Designing a minibinder against a SnoaL-like domain

This site poses a mixed chemical problem. A short stretch of helix and a proline-bearing loop sit near a turn rich in arginine and aspartate, so a binder has to cover nonpolar surface while accommodating charges that water already solvates well. The target is a SnoaL-like domain-containing protein from the Terrabacteria group, and the binder is a helical 66-residue minibinder.

Target sequence: MPTPEPDPTLAMLRRLENAVNAHDLDAVVDCFASDYLNETPAHPARGFTGSEQVRRNWTEIFGGVPDLRARVLRWAVDGDTIWGEWEMVGTRRDGHPHLMRGVIVFGVDDGRAKWSRFYLEPVDDSPVGVEPTVHAQVGAR

Starting binder: MKRKISAEELKEGYEEFKKSEYYKKYGKSDALLFAGLYKFLKSKNVEMDKELFEMMDKMLDKVLGK

The predicted pose of the binder on its target:
Amino acid sequence: MPTPEPDPTLAMLRRLENAVNAHDLDAVVDCFASDYLNETPAHPARGFTGSEQVRRNWTEIFGGVPDLRARVLRWAVDGDTIWGEWEMVGTRRDGHPHLMRGVIVFGVDDGRAKWSRFYLEPVDDSPVGVEPTVHAQVGAR
Amino acid sequence: MKRKISAEELKEGYEEFKKSEYYKKYGKSDALLFAGLYKFLKSKNVEMDKELFEMMDKMLDKVLGK
């Protein structure tokens, strides 16, 4: 069975990656439906609706991290849903590094993100390893 | 080789930035002004270091009336 190329959900993900790397605010916003729903399950209060909030968010991101680069490391597609593993790297205006990693899950409709579950977080570069971390997480002594 | 610039050169660079495509794209938003100037100076092979960022912040605070 022939597979169309490119996959529309992957095409949207790549279009977004390119728009971010071009620092093209209009192109970024165009990747999102006007009624886009952004969920942030690890931080529920940060969820929002609407592509106008996307514009406000990315205005601040591009302003604060002028050399920002984004990379989709891996992805998986199931129907209209795509899981992308992202890395975003740059230098904040105060000179401190900006490093974000995680997964963004997009539901794609008509070539635009209709919804997402956003799990992109600042990288914690603490030298604390896995055993102490798990120990602390479960309250063990 | 990237070059370091003085505060005087930065002031001159800002006037040139205002004539550039970077200003057209980024200069109408106060939130993007620093980033627009950053991109302009980087395109001119200026060294992007903490000293430059501090000079840019100070100059842009004056420009924005802060």

Nothing here rests on a measurement, as every structure and every effect on binding is predicted. Each step is compared with the parent, meaning the best design so far. Residues belong to the binder unless marked as the target's.

1. K25D/A31H/F53D changes three helices. K25 grazes target A22, H23 and D24, A31 grazes target T59 and G63, and F53 rests on target R93. Flag this set as probably looser than the parent. No reliable bound arrangement emerges. Losing the ring against the arginine may matter, but the three swaps cannot be separated.

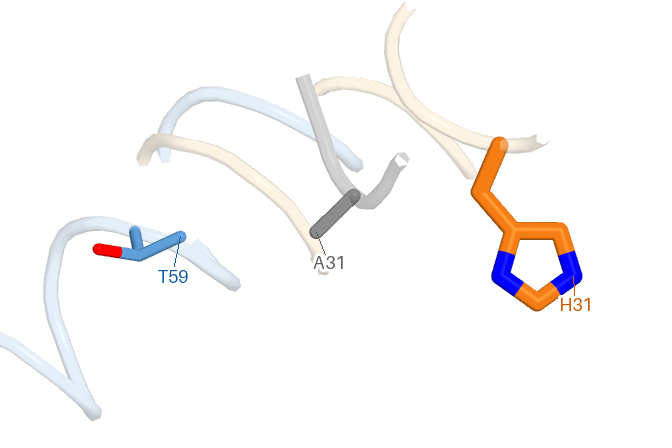
A31H beside target T59, with the old side chain gray, the new one orange and target residues blue. Here and below, any dashes link polar atoms that lie close in one sampled model; the discussion ignores those that don't recur across predictions.

2. A31N/Y38V/K39N lies entirely in helix 3. A31 sits at the interface edge, Y38 covers target P66 and D67, and K39 hydrogen-bonds to target H23 and the backbone of target P66. Incorporating these swaps is expected to reduce affinity. The binder cannot be placed with confidence, perhaps partly because valine lacks the tyrosine's reach.

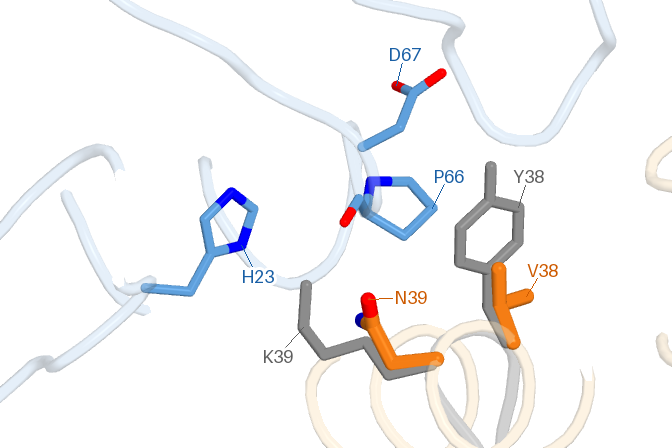
K39N and Y38V with target H23, P66 and D67.

3. E54K reverses the charge of a helix 4 residue that has no steady target contact. By the model's reckoning, this variant is a far stronger binder, and it becomes the parent. K54 only brushes target R93 and D94, but K50 now meets target G95 and F53 reaches target P66 and T91, while Y26 and K39 give up their hydrogen bonds to target H23. Removing repulsion near target D94 plausibly lets helix 4 settle closer.

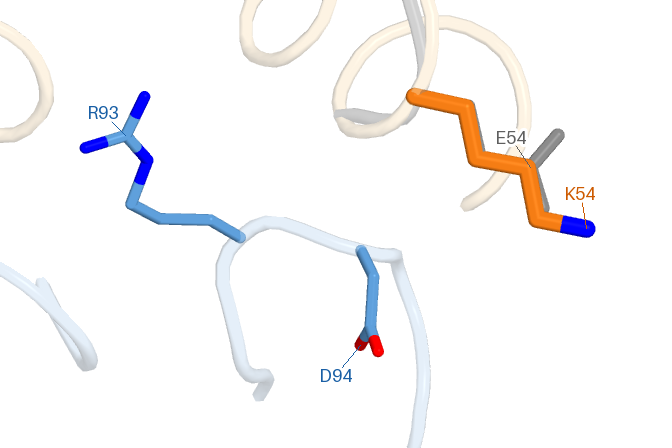
E54K with target R93 and D94.

4. K54I/D57G/L60F alters helix 4, where D57 forms a salt bridge with target R93 and the other two residues skim that arginine. In terms of predicted binding, this is a large step backward. G57 hardly reaches the arginine, D61 loses its own salt bridge to it, and F53 comes off target R92 and R93. Glycine is the natural suspect, since it removes a charge and tends to weaken helices, though it is not tested alone.

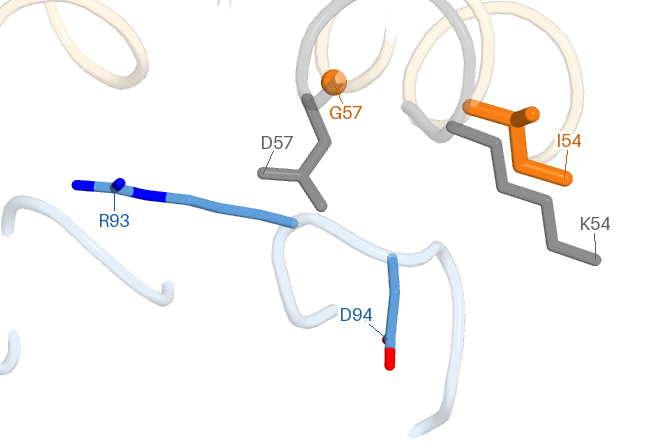
D57G and K54I with target R93 and D94.

5. Y38L replaces the helix 3 ring lying over target P66 and D67. Here is the call: predicted binding is sharply down. There is no convincing docked structure. Aromatic faces stack well on proline, which suggests that hydrophobicity alone is not enough here.

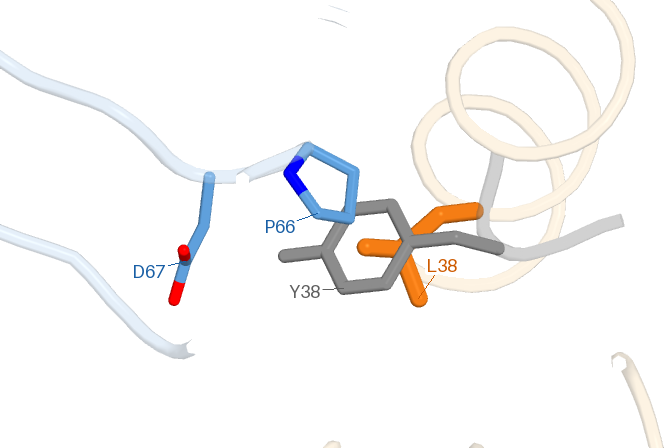
Y38L with target P66 and D67.

6. Consider L32K/K54Y/L60F. L32 in helix 3 leans on target T59, K54 brushes target R93 and D94, and L60 just reaches target R93. Relative to the parent, computed affinity is greatly lowered. The binder's placement becomes uncertain. Partly burying a lysine at 32 could be costly, as could losing the charge at 54.

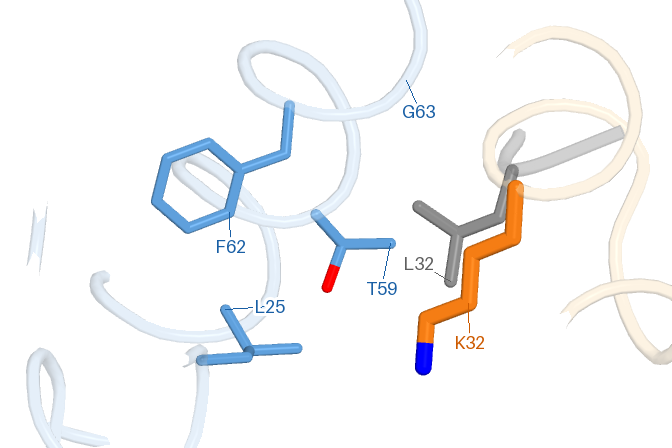
L32K with target L25, T59, F62 and G63.

7. L41F/K50P/K54L changes L41, a helix 3 residue with no steady target contact, along with K50, which lies against target G95, and the lightly engaged K54. Flag this set as probably tighter than the parent, so all three swaps carry forward. P50 keeps the glycine contact, L54 fits against target D94, and F41 stays off the target. Proline may suit the start of helix 4 and phenylalanine may firm up the fold, but no single swap can take the credit.

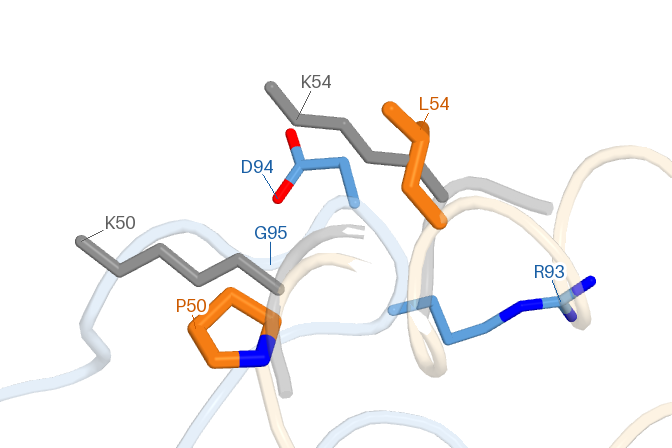
K50P and K54L with target R93, D94 and G95.

8. F34D puts an acid in place of the helix 3 ring that spans target P66 and R93. Incorporating it is predicted to reduce affinity severely. No trustworthy complex results. Even with an arginine nearby, a short carboxylate apparently cannot replace a nonpolar surface touching both target loops.

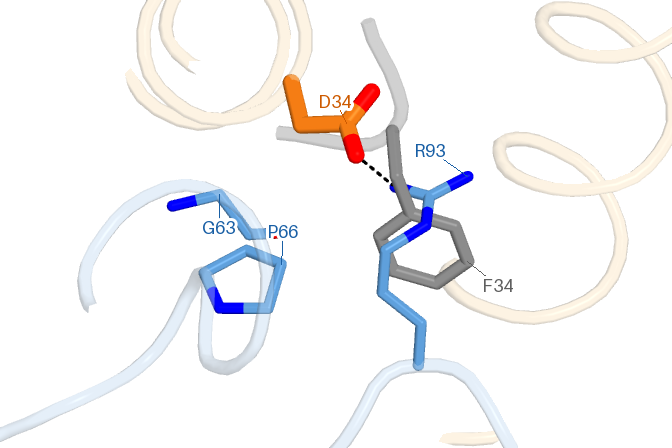
F34D with target G63, P66 and R93.

9. F41L/S43E/L54K changes two helix 3 residues that stay off the target, plus the leucine resting on target D94. By the model's reckoning, this variant is a weaker binder than the parent. K54 finds no steady contact, and target R93 loses its packing with D57 and its salt bridge with D61. K39 gains hydrogen bonds to target H23 and P66, which seem not to make up for the looser hold on the arginine.

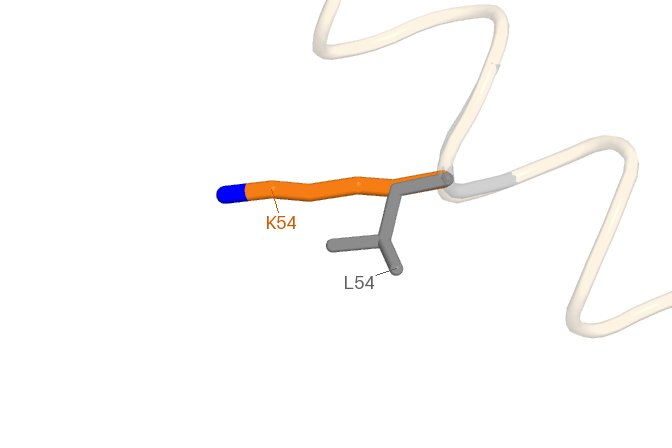
L54K, with no target residue close enough to be drawn.

10. F53Y adds a hydroxyl to the helix 4 ring nestled among target P66, T91, R92 and R93. In terms of modelled binding, it is a major setback. The tyrosine keeps the last three contacts and adds target G95, but leaves the proline. The hydroxyl probably needs room or a polar partner that this niche does not offer.

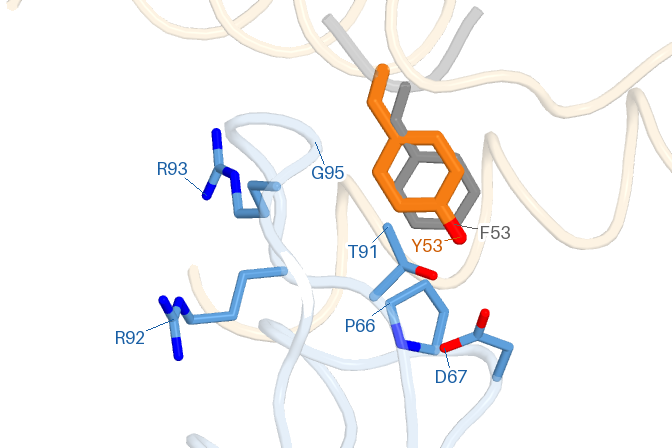
F53Y with target P66, D67, T91, R92, R93 and G95.

11. D57L exchanges the aspartate paired with target R93 for a nonpolar side chain of similar shape. The call here is that expected binding is far down. The binder has no dependable placement. As a lone swap, this gives good reason to think the salt bridge matters.

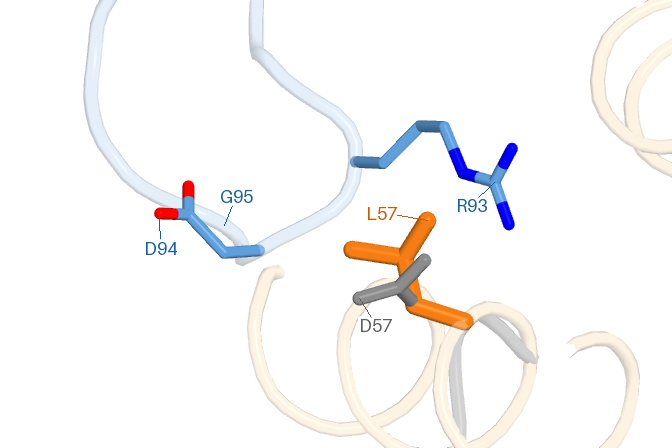
D57L with target R93, D94 and G95.

12. Consider A31G/Y38H/F53P, which replaces the alanine skimming the target helix and two of the rings on target P66. Relative to the parent, predicted affinity is much lower. No clear binding mode remains. Both rings are sensitive to single swaps, and glycine and proline may also destabilize their helices.

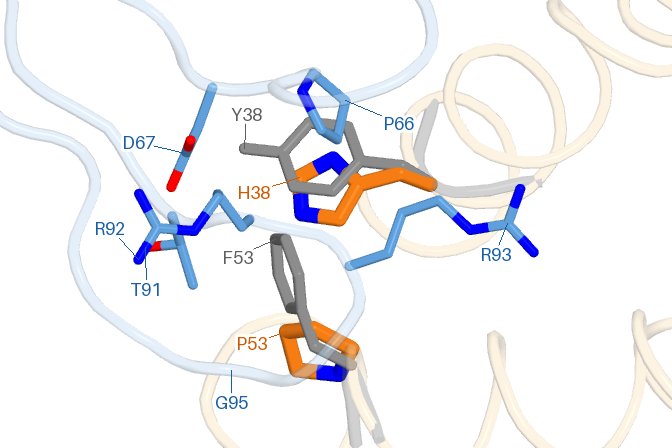
F53P and Y38H with target P66, D67, T91, R92, R93 and G95.

13. L32Y enlarges the helix 3 residue that sits against target T59 and F62. Flag it as probably looser than the parent. Tyrosine keeps both contacts and adds target G63, so the contacts do not explain the loss.

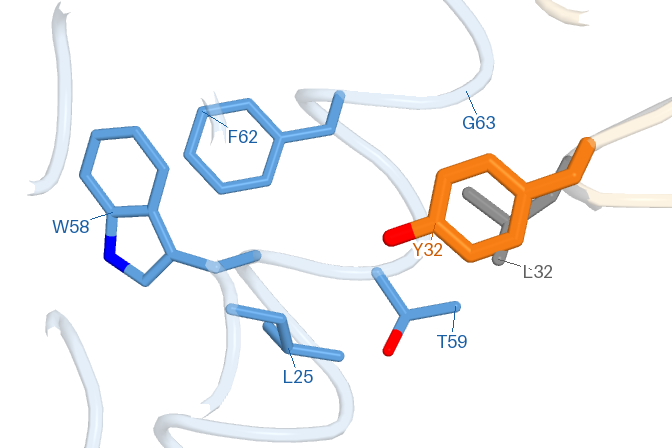
L32Y with target L25, W58, T59, F62 and G63.

14. S29N/L54K/L60V changes a loop serine with no steady target contact, the leucine on target D94 and the leucine grazing target R93. Incorporating the set is expected to boost affinity, and this design becomes the parent. N29 brushes target T59, K54 lies against target D94, and V60 still grazes the arginine. Lysine beside aspartate makes chemical sense, but L54K is also part of the losing set in step 9, so the accompanying swaps seem to matter.

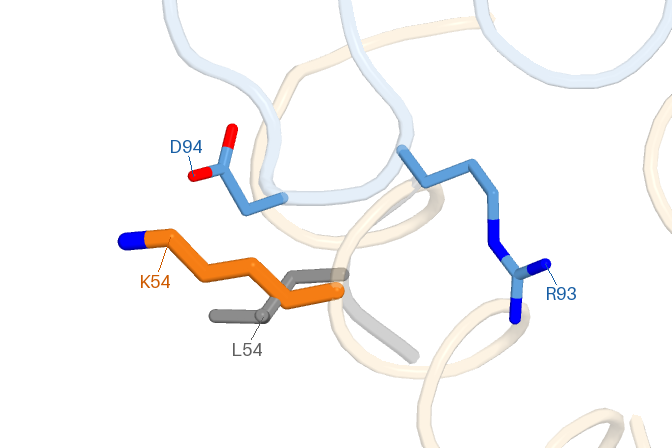
L54K with target R93 and D94.

15. F53L removes the ring that now touches target P66, T91, R92, R93 and G95. By the model's reckoning, the variant is a much weaker binder. Leucine only skims the last four, while P50 slips off target G95 and K54 off target D94. K39 picks up hydrogen bonds to target H23 and P66, but helix 4 appears to need the phenylalanine to seat properly.

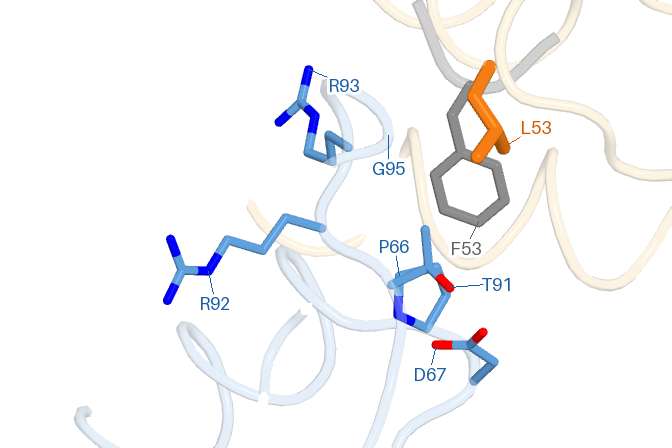
F53L with target P66, D67, T91, R92, R93 and G95.

16. D57W/V60D/D61K replaces both aspartates that pair with target R93, plus the valine at its fringe. In terms of computed binding, this is a long way behind the parent. W57 lies against the arginine, but both salt bridges are gone, D60 and K61 make no steady contact, and K54 leaves target D94. An acid at 60 apparently cannot stand in for the original pair.

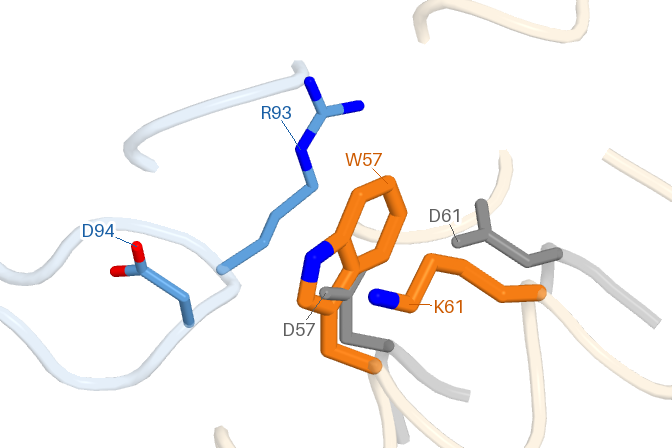
D57W and D61K with target R93 and D94.

17. K39N shortens a helix 3 lysine that now only brushes target H23 and P66. The call is that predicted binding is steeply down. N39 hydrogen-bonds to the backbone of target P66 and the binder shifts, bringing Y26 to target L25 and D26 and pairing K42 with target D67. Meanwhile A35, P50 and F53 lose target G63, G95 and P66, respectively. The new contacts seem a poor trade for that packing.

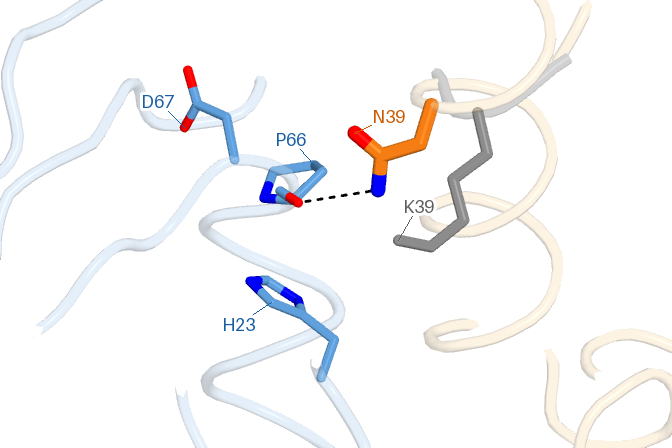
K39N with target H23, P66 and D67.

18. Consider G13L/A31I/M48L. G13 in helix 1 and M48 in a loop make no steady target contact, while A31 skims target T59, E60 and G63. Modelled affinity is neither clearly raised nor lowered, so the parent stays. I31 presses on target T59 and E60 while K54 loses target D94, and these effects may cancel.

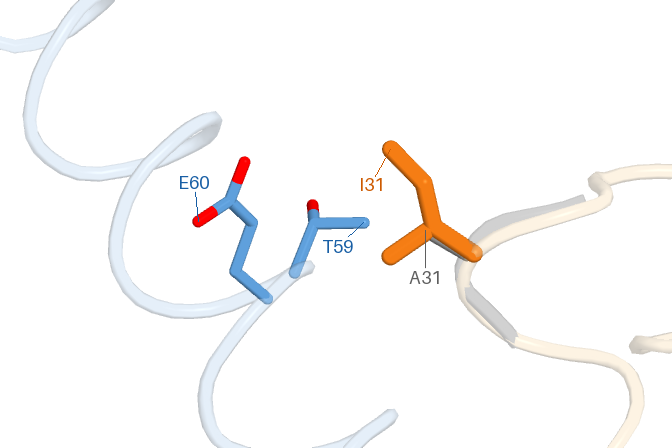
A31I with target T59 and E60.

The best design overall is the one from step 14. It differs from the start by S29N/L41F/K50P/E54K/L60V and is predicted to bind far better, with a confidently modelled interface.

Final binder: MKRKISAEELKEGYEEFKKSEYYKKYGKNDALLFAGLYKFFKSKNVEMDPELFKMMDKMVDKVLGK

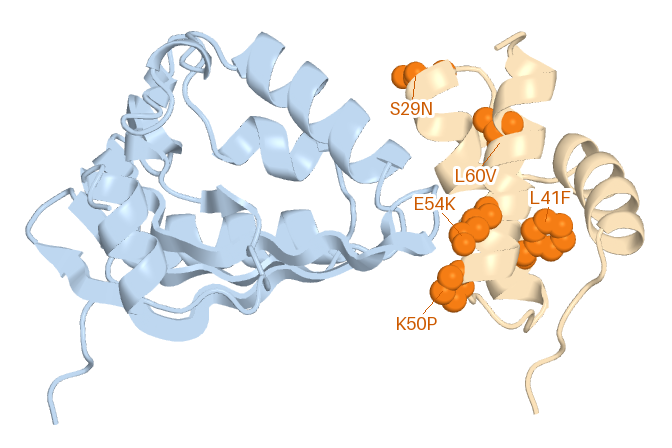
The whole final complex, with the target pale blue, the binder pale orange and the side chains that differ from the start as orange spheres.

The predictions favor three aromatic residues around target P66 and R93: F34 spanning both, Y38 over target P66 and D67, and F53 between the proline and the target's T91 to G95 turn. Position 53 is especially particular, accepting neither tyrosine nor leucine. They also favor aspartates at 57 and 61 paired with target R93, although only 57 is tested alone. Leucine at 32 and alanine at 35 cover the target helix, and proline at 50 meets target G95. Near target D94, lysine at 54 is strongly preferred to glutamate, and leucine also appears in an improved design.

The swaps to avoid are those that strip the rings, remove the acid at 57, put tyrosine at 32 or trade K39 for asparagine. Extra contacts are no guarantee of better predicted binding, particularly when they cost the packing and charge pairing around target P66 and R93.